Student: The target is a phage tail assembly protein from Chitinibacteraceae, possibly one domain of it: MNQDIQFPLVVTLSKPLRFGEEDITELRLREPCAGDFRVLANPQAVLASSLDLAAELAGLPSSVLDRLNTDDTEAVVRAVNPFLFWFR

The starting antibody Fv, numbered sequentially along each chain, is: VH: QVQLVQSGAEVKKPGASVKVSCKASGYNIKNLNLNWVRQATGQGLEWMGGMMPKYGLTGYAQKFQGRVTMTTNTAISTAYMELSSLRSEDTAVYYCVRMYYIQNGNGLDPKSPPWGQGTLVTVSS VL: QSVLTQPPSASGTPGQRVTISCSGSSSNIGLFSVSWYQQLPGTAPKLLIYSDNKRPSGVPDRFSGSKSGTSASLAIGGLQSEDEADYYCAAQDLSSENGYVFGGGTRLTVL

Backbone model:
């Protein structure tokens, strides 16, 4: 069966993020399962929910994504926004 | 190959509810991202809400929060939009529309085709 | 009121080039891709442009889209009488009020 979305969703970072001894140059967001959407319980915090969902789907602590620059934050918002506007 | 066929026109009184159906042929509706758009006579297009049934996600435009419910019955490949507390300003053609995610980070675009053929709902006292 | 602003009407003569503007904001066109729809009288809308400037199969190349900042434009070259229709821009919107927004529509008359 066809899906309207292909996974992983890949976000290439303009500025690498440091995680332990690694530089992360891209986020690879897996297909969500039902439990992943628990981070979307607060529709008033759309930006924070975007970053939390992206961290969950990338398998990273959310604190790592807190260090994204503005352009990379917008790229993450674009990547996960199709799942987010449903809760607003 | 996907075709969206909607239920027939309806006439309602103010305060009533209407439930419009949208049957998807050639596909399992669970895998479709479906949205509802309405158009009052001589007016523009208005997004009402949509769903991603695979993920159990449903969302509504704020204007319709509390009055609209969107559901599916996957056994018969059919989606529904129900609008309650109808007013004369709800008189419109209601469309179901398949949306498609464009991976380059651009989000969802309507897929062409299909739009459903539209369902006229008339609300008159 | 529509979140995306279009002129309510436009006109041209056969063979001319006509443009239709769509003005939005940083929460929609500035962040997300723009689609354009054509609606012939009495019919459902049809996707004309997606991802700002791409045409689906079957749409003539005389239709083109562009985007700059928070504004988008649809251009129709070699105008034909069959292009007489209503045209809508649309985009996702990050605001808390709507997930997806349409422009108010532009009625194109071919003189």
């Amino acid at each position: 069966m066809n899906q309207d979305i292909q996974f992983p969703l890949v976000v290439t970072l303009s500025k690498p993020l440091r995680f332990g001894e690694e530089d992360i140059t891209e986020l690879r967001l897996r297909e969500p399962c039902a439990g992943d959407f628990r981070v979307l319980a607060n529709p008033q915090a759309v930006l924070a929910s975007s970053l939390d969902l992206a961290a969950e789907l990338a398998g990273l602590p959310s604190s790592v994504l807190d260090r994204l620059n503005t352009d990379d934050t917008e790229a993450v918002v674009r990547a996960v926004n199709p799942f987010l506007f449903w809760f607003r | 190959q996907v075709q969206l066929v909607q239920s027939g026109a309806e006439v309602k009184k103010p305060g009533a509810s209407v439930k419009v159906s949208c049957k998807a042929s050639g596909y399992n509706i669970k895998n479709l991202n479906l949205n509802w758009v309405r158009q009052a006579t001589g007016q523009g297009l208005e997004w009402m809400g949509g769903m991603m049934p695979k993920y159990g996600l449903t969302g509504y435009a704020q204007k319709f929060q509390g009055r609209v419910t969107m559901t599916t019955n996957t056994a018969i490949s059919t989606a529904y939009m129900e609008l309650s507390s109808l007013r004369s300003e709800d008189t419109a053609v209601y469309y179901c529309v398949r949306m498609y995610y464009i991976q380059n980070g651009n989000g969802l675009d309507p897929k062409s085709p299909p739009w459903g053929q539209g369902t006229l709902v008339t609300v008159s006292s | 009121q529509s979140v995306l602003t279009q002129p309510p009407s436009a006109s041209g003569t056969p063979g001319q080039r006509v443009t239709i503007s769509c003005s939005g904001s940083s929460s929609n066109i500035g962040l997300f891709s723009v689609s354009w729809y054509q609606q012939l009288p009495g019919t459902a809308p049809k996707l004309l442009i997606y991802s700002d400037n791409k045409r689906p199969s079957g749409v003539p190349d005389r239709f083109s889209g562009s985007k700059s900042g928070t504004s988008a434009s649809l251009a129709i070259g070699g105008l034909q009488s069959e292009d007489e229709a209503d045209y809508y821009c649309a985009a996702q919107d990050l605001s808390s009020e709507n997930g997806y927004v349409f422009g108010g529509g532009t009625r194109l008359t071919v003189l």

Tutor: Every structure and binding outcome here is predicted, not measured.

Student: What about VH Tyr101 to Val with VH Leu108 to Ile? Both original residues touch target Pro82, and the tyrosine also reaches Ile5.

Tutor: This candidate is predicted to bind worse. Valine keeps only target Pro82, and isoleucine just grazes Gln3, so lost nonpolar contact is the likely cost.

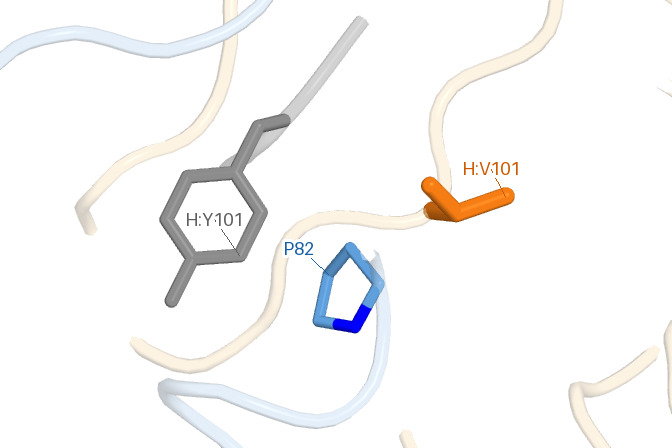
VH Tyr101 to Val beside target Pro82, with the old side chain gray, the new orange and the target blue. The close-ups each come from a single predicted structure, whose polar contacts are dashed; a bond that most other predictions lack is treated as absent in the text.

Student: And VH Thr58 to Ile, VH Gln103 to Lys and VL Leu31 to Phe? On the target, the threonine grazes Trp86, the glutamine brushes Gln6, Leu9 and Val10, and the leucine covers Glu74, Val77 and Arg78.

Tutor: Together they are expected to help, giving a new working design. Lysine hydrogen-bonds to the target's Val10 backbone, while phenylalanine offers the same patch a larger surface. Either could explain the gain.

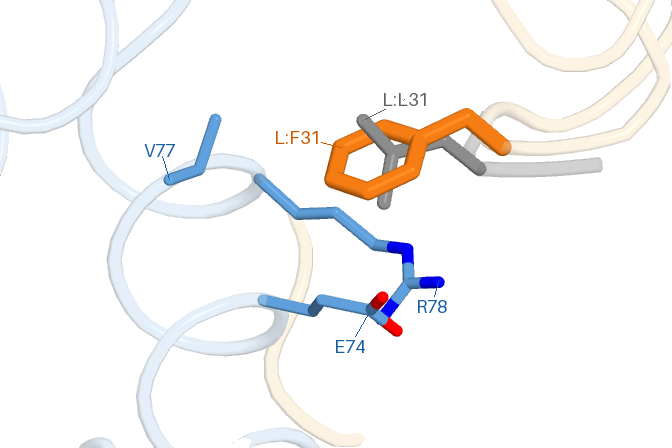
VL Leu31 to Phe against target Glu74, Val77 and Arg78.

Student: Next come VH Leu108 to Arg, VL Asp93 to Arg and VL Leu94 to Tyr. The first rests on target Leu9 and Pro82, the second skims Asn81 and Arg88, and the third makes a backbone hydrogen bond with Arg88.

Tutor: They are computed to be strongly unfavorable. No reliable pose emerges, so contacts cannot explain it, though charge may suit that nonpolar patch poorly.

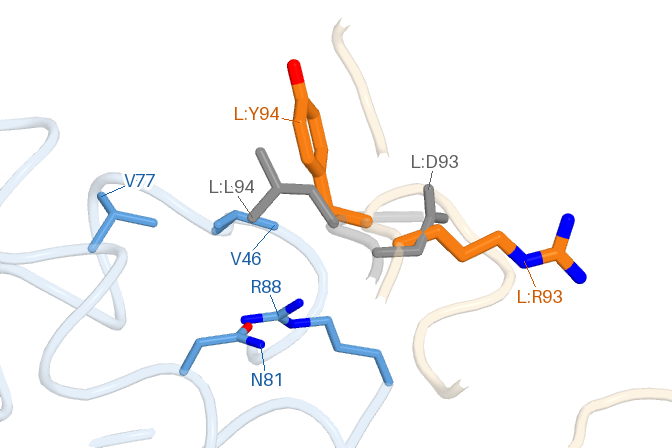
VL Leu94 to Tyr and Asp93 to Arg, overlaid on the earlier pose near target Val46, Val77, Asn81 and Arg88.

Student: How about VH Tyr101 to Glu, at target Ile5 and Pro82, with VL Ser96 to Gly, at target Arg88?

Tutor: The pair is predicted to impair binding. The pose shifts, glutamate finds no lasting contact, and glycine only brushes target Gln44 and Val46. A carboxylate probably cannot replace the ring's nonpolar surface.

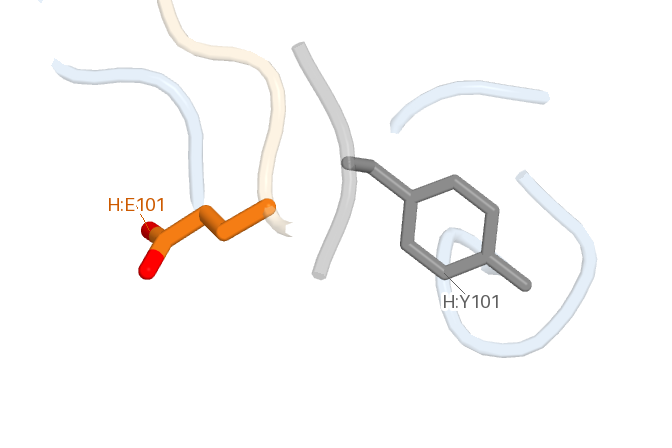
VH Tyr101 to Glu, with no target residue close enough to draw.

Student: What of VH Leu57 to Trp, VL Gln92 to Leu and VL Asp93 to Gln? VH Leu57 nestles among target Phe37, Phe83, Trp86 and Phe87. VL Gln92 hydrogen-bonds to target Asn81, which the aspartate grazes.

Tutor: This candidate is predicted to bind far worse, with no dependable pose. Crowding the aromatic cluster or removing the hydrogen bond might be responsible.

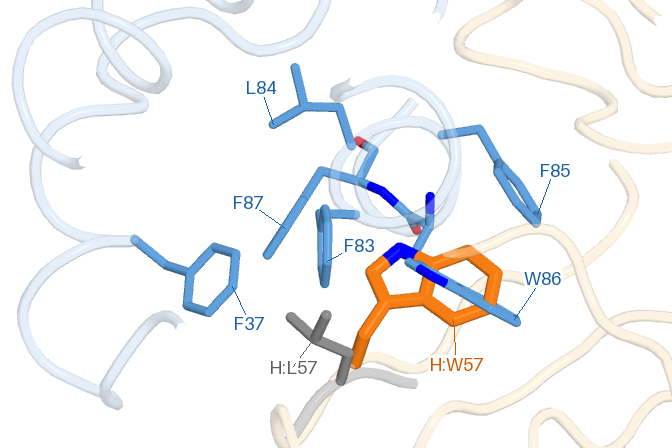
VH Leu57 to Trp, overlaid on the earlier pose among target Phe37, Phe83, Trp86 and Phe87.

Student: And VH Met52 to Trp with VH Ser112 to Leu? The methionine meets target Pro82, Phe83 and Trp86, while the serine has no regular partner.

Tutor: These are predicted to improve binding, and both carry forward. Tryptophan trades target Pro82 for Ile5, and VH Tyr101 gains a backbone hydrogen bond with target Asp4. Since the leucine stays unengaged, the broad ring is the likelier contributor, though it isn't tested alone.

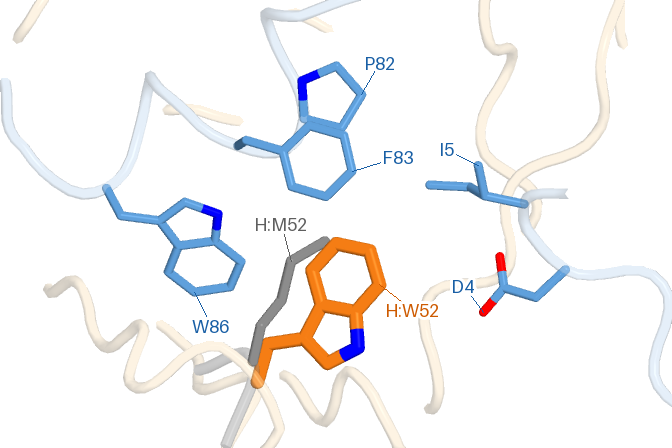
VH Met52 to Trp near target Asp4, Ile5, Pro82, Phe83 and Trp86.

Student: Consider VH Leu57 to Thr, VH Arg98 to Phe and VH Leu108 to Arg. On the target, the first fills the aromatic cluster, the second skims Asn2 and Asp4, and the third contacts Ile5, Leu9 and Pro82.

Tutor: That is expected to hurt greatly. In a shifted pose, phenylalanine reaches target Met1 and Gln3, but threonine loses Phe83 and Trp86, and arginine holds nothing steadily. Both leucines seem to be hydrophobic anchors.

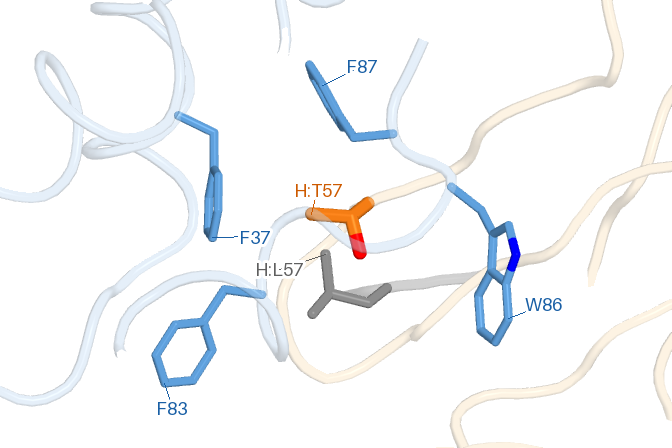
VH Leu57 to Thr among target Phe37, Phe83, Trp86 and Phe87.

Student: What about VH Leu57 to Gly in that cluster, with VH Gly59 to Asn and VL Phe32 to Asn? VH Gly59 grazes target Trp86, and the phenylalanine lies against Arg78 and Asn81.

Tutor: Predicted binding is much worse. VH Asn59 hydrogen-bonds to the target's Phe85 backbone, but the other two positions lose nearly all contact, which probably outweighs that bond.

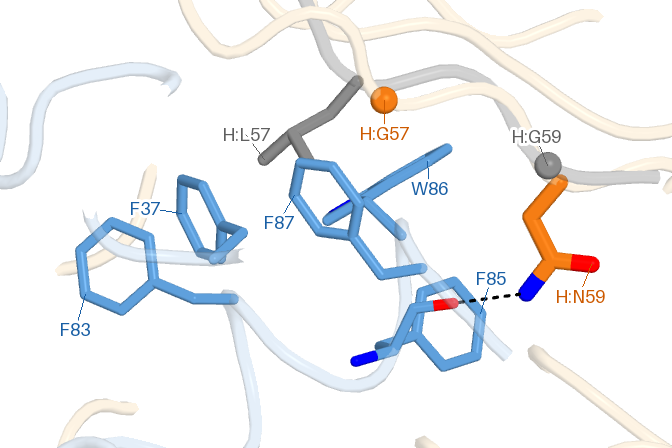
VH Leu57 to Gly and Gly59 to Asn near target Phe37, Phe83, Phe85, Trp86 and Phe87.

Student: Then VH Leu34 to Ile, VH Trp52 to Tyr and VH Lys103 to Arg? The leucine is off the interface, the tryptophan covers target Ile5, Phe83 and Trp86, and the lysine meets Leu9 and Val10.

Tutor: The set is computed to be unfavorable. Arginine keeps the bond to target Val10, but tyrosine merely brushes Asp4, Ile5 and Pro82. Being aromatic is apparently not enough there.

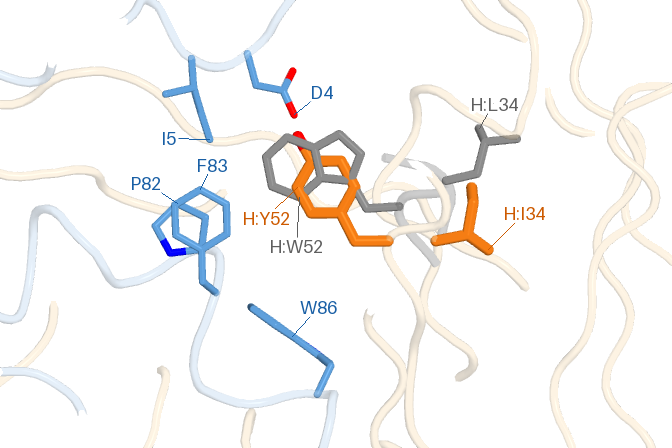
VH Trp52 to Tyr and Leu34 to Ile, with target Ile5, Pro82, Phe83 and Trp86.

Student: And VH Asn33 to Asp, VH Tyr55 to Thr and VL Phe31 to Leu? On the target, the asparagine touches Trp86, the tyrosine hydrogen-bonds to Glu31 while covering Pro32 and Phe83, and the phenylalanine contacts Glu74, Val77 and Arg78.

Tutor: They are predicted to impair binding severely. Aspartate keeps target Trp86, but threonine loses the Glu31 bond, and leucine loses Val77 and a backbone bond with Arg78. The smaller side chains probably fall short.

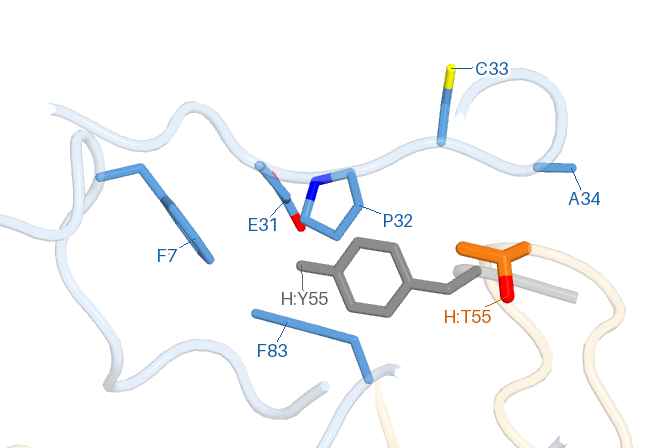
VH Tyr55 to Thr near target Glu31, Pro32, Cys33, Ala34 and Phe83.

Student: How about VH Gly107 to Ala, VL Gln92 to Glu and VL Gly99 to Pro? The glycines graze target Arg78 and Phe85 respectively, and the glutamine hydrogen-bonds to Asn81.

Tutor: This is computed to be favorable and becomes the working design. Alanine settles against target Arg78 and proline against Phe85, while glutamate preserves the Asn81 bond. Replacing glycines may fill gaps and stiffen the loops.

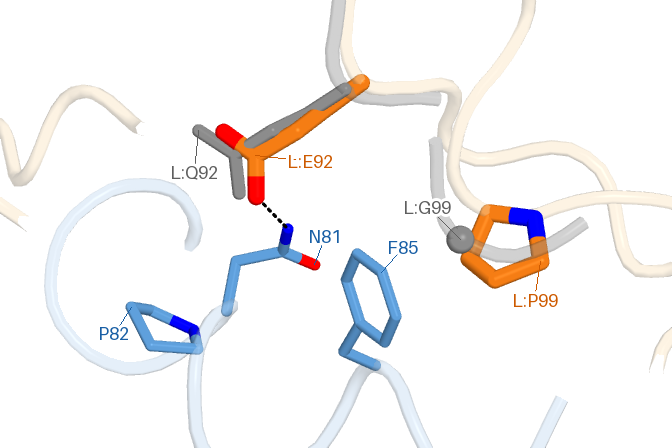
VL Gln92 to Glu and Gly99 to Pro beside target Asn81, Pro82 and Phe85.

Student: Next are VH Ile58 to Leu and VH Gly59 to Asn, both at the edge of target Trp86, with VH Tyr101 to Lys, at target Asp4, Ile5 and Pro82.

Tutor: These are expected to hurt badly. Asparagine again bonds to target Phe85. Lysine keeps Ile5 and Pro82 but loses the Asp4 backbone bond, and its charge may fit poorly. The contacts hardly explain so large a drop.

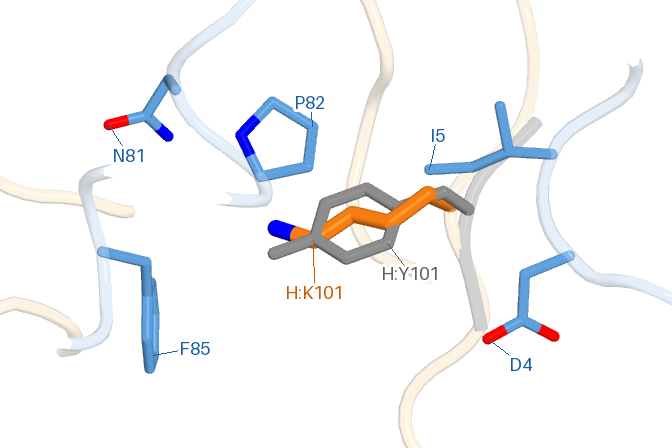
VH Tyr101 to Lys near target Asp4, Ile5 and Pro82.

Student: What of VH Leu108 to Phe, on target Ile5, Leu9 and Pro82, with VL Asp93 to Asn, which skims target Arg88?

Tutor: The candidate is predicted to bind worse. Asparagine changes little, while phenylalanine exchanges target Pro82 for Ala79, suggesting that shape matters alongside hydrophobicity.

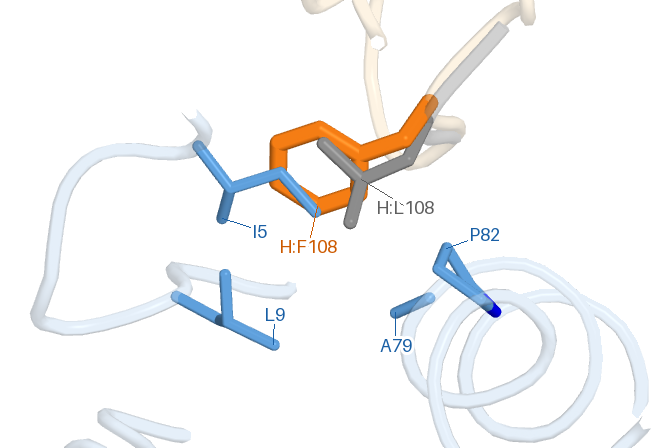
VH Leu108 to Phe among target Ile5, Leu9, Ala79 and Pro82.

Student: And VH Asn31 to Asp, VH Ile58 to Thr and VH Tyr100 to Gln? The first lacks a stable contact, and the others brush target Trp86 and Asp4 respectively.

Tutor: Predicted binding is about unchanged, so the working design stays. Glutamine sits more snugly on target Asp4, but these positions appear peripheral.

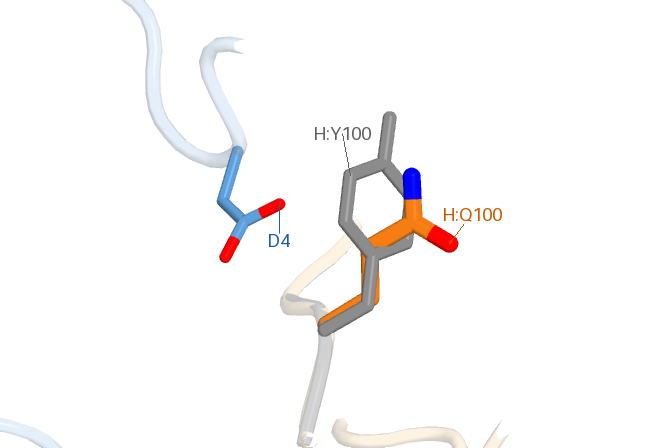
VH Tyr100 to Gln beside target Asp4.

Student: Consider VH Leu57 to Trp, VL Phe31 to Tyr and VL Ser96 to Tyr. The leucine occupies the target's aromatic cluster, the phenylalanine covers Glu74, Val77 and Arg78, and the serine grazes Arg88.

Tutor: The combination is computed to be very unfavorable. Tryptophan adds target Pro32 and VL Tyr96 adds Pro43 and Gln44. However, VL Tyr31 loses packing against target Arg78, and VH Trp52 and VH Tyr55 lose contacts too. Extra bulk may displace neighbors.

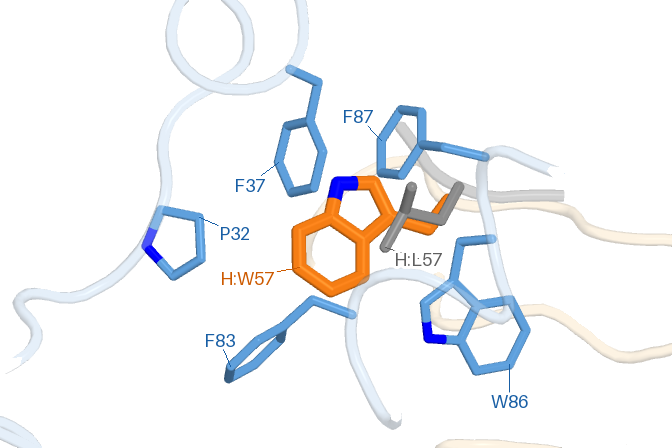
VH Leu57 to Trp among target Pro32, Phe37, Phe83, Trp86 and Phe87.

Student: What about VL Leu94 to Asn and VL Pro99 to Thr? The leucine lightly touches target Val46, Val77 and Arg88, and the proline rests on Phe85.

Tutor: They are expected to hurt. The contacts persist and offer no explanation, though losing proline might loosen the loop.

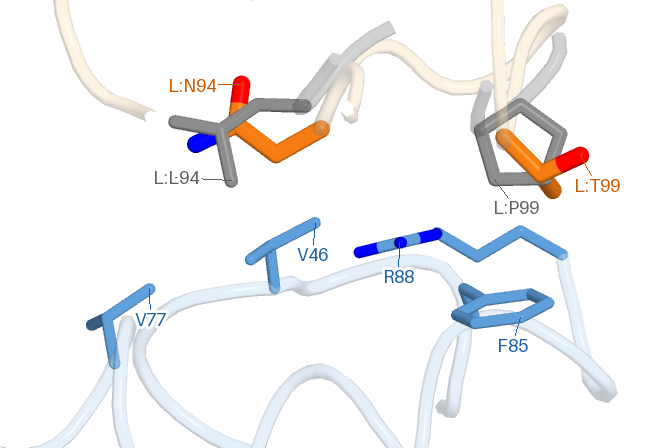
VL Leu94 to Asn and Pro99 to Thr near target Val46, Val77, Phe85 and Arg88.

Student: Which design comes out best?

Tutor: The working design, predicted to bind far better than the start. In VH it carries Met52 to Trp, Thr58 to Ile, Gln103 to Lys, Gly107 to Ala and Ser112 to Leu, and in VL, Leu31 to Phe, Gln92 to Glu and Gly99 to Pro.

Its sequence is: VH: QVQLVQSGAEVKKPGASVKVSCKASGYNIKNLNLNWVRQATGQGLEWMGGMWPKYGLIGYAQKFQGRVTMTTNTAISTAYMELSSLRSEDTAVYYCVRMYYIKNGNALDPKLPPWGQGTLVTVSS VL: QSVLTQPPSASGTPGQRVTISCSGSSSNIGFFSVSWYQQLPGTAPKLLIYSDNKRPSGVPDRFSGSKSGTSASLAIGGLQSEDEADYYCAAEDLSSENPYVFGGGTRLTVL

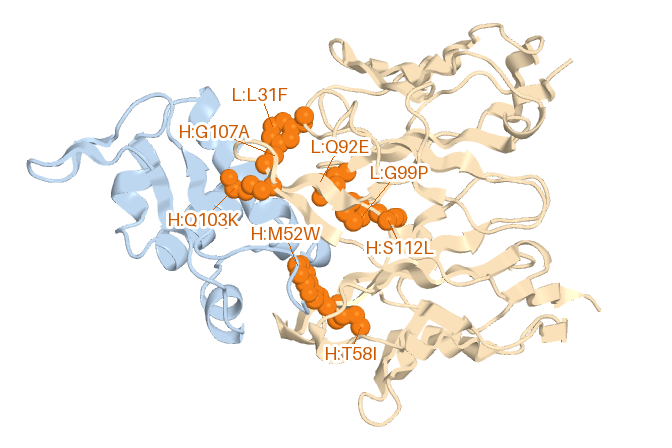
The final complex, with the target pale blue, the binder pale orange and substituted side chains as orange spheres.

Student: So what does this target want?

Tutor: Substitutions come in groups, so individual roles are inferred. The predictions favor well-fitted hydrophobic side chains: VH Leu57 and VH Trp52 at the target's aromatic cluster, VH Tyr101 and VH Leu108 over target Ile5 and Pro82, and VL Phe31 and VL Phe32 around target Arg78. Compact VH Ala107 and VL Pro99 fill in beside target Arg78 and Phe85.

They also favor hydrogen bonds from VH Tyr55, VH Lys103 and VL Glu92 to target Glu31, Val10 and Asn81 respectively. They disfavor enlarging or shrinking VH Leu57, trimming the aromatic contacts, and placing charge at VH positions 101 and 108.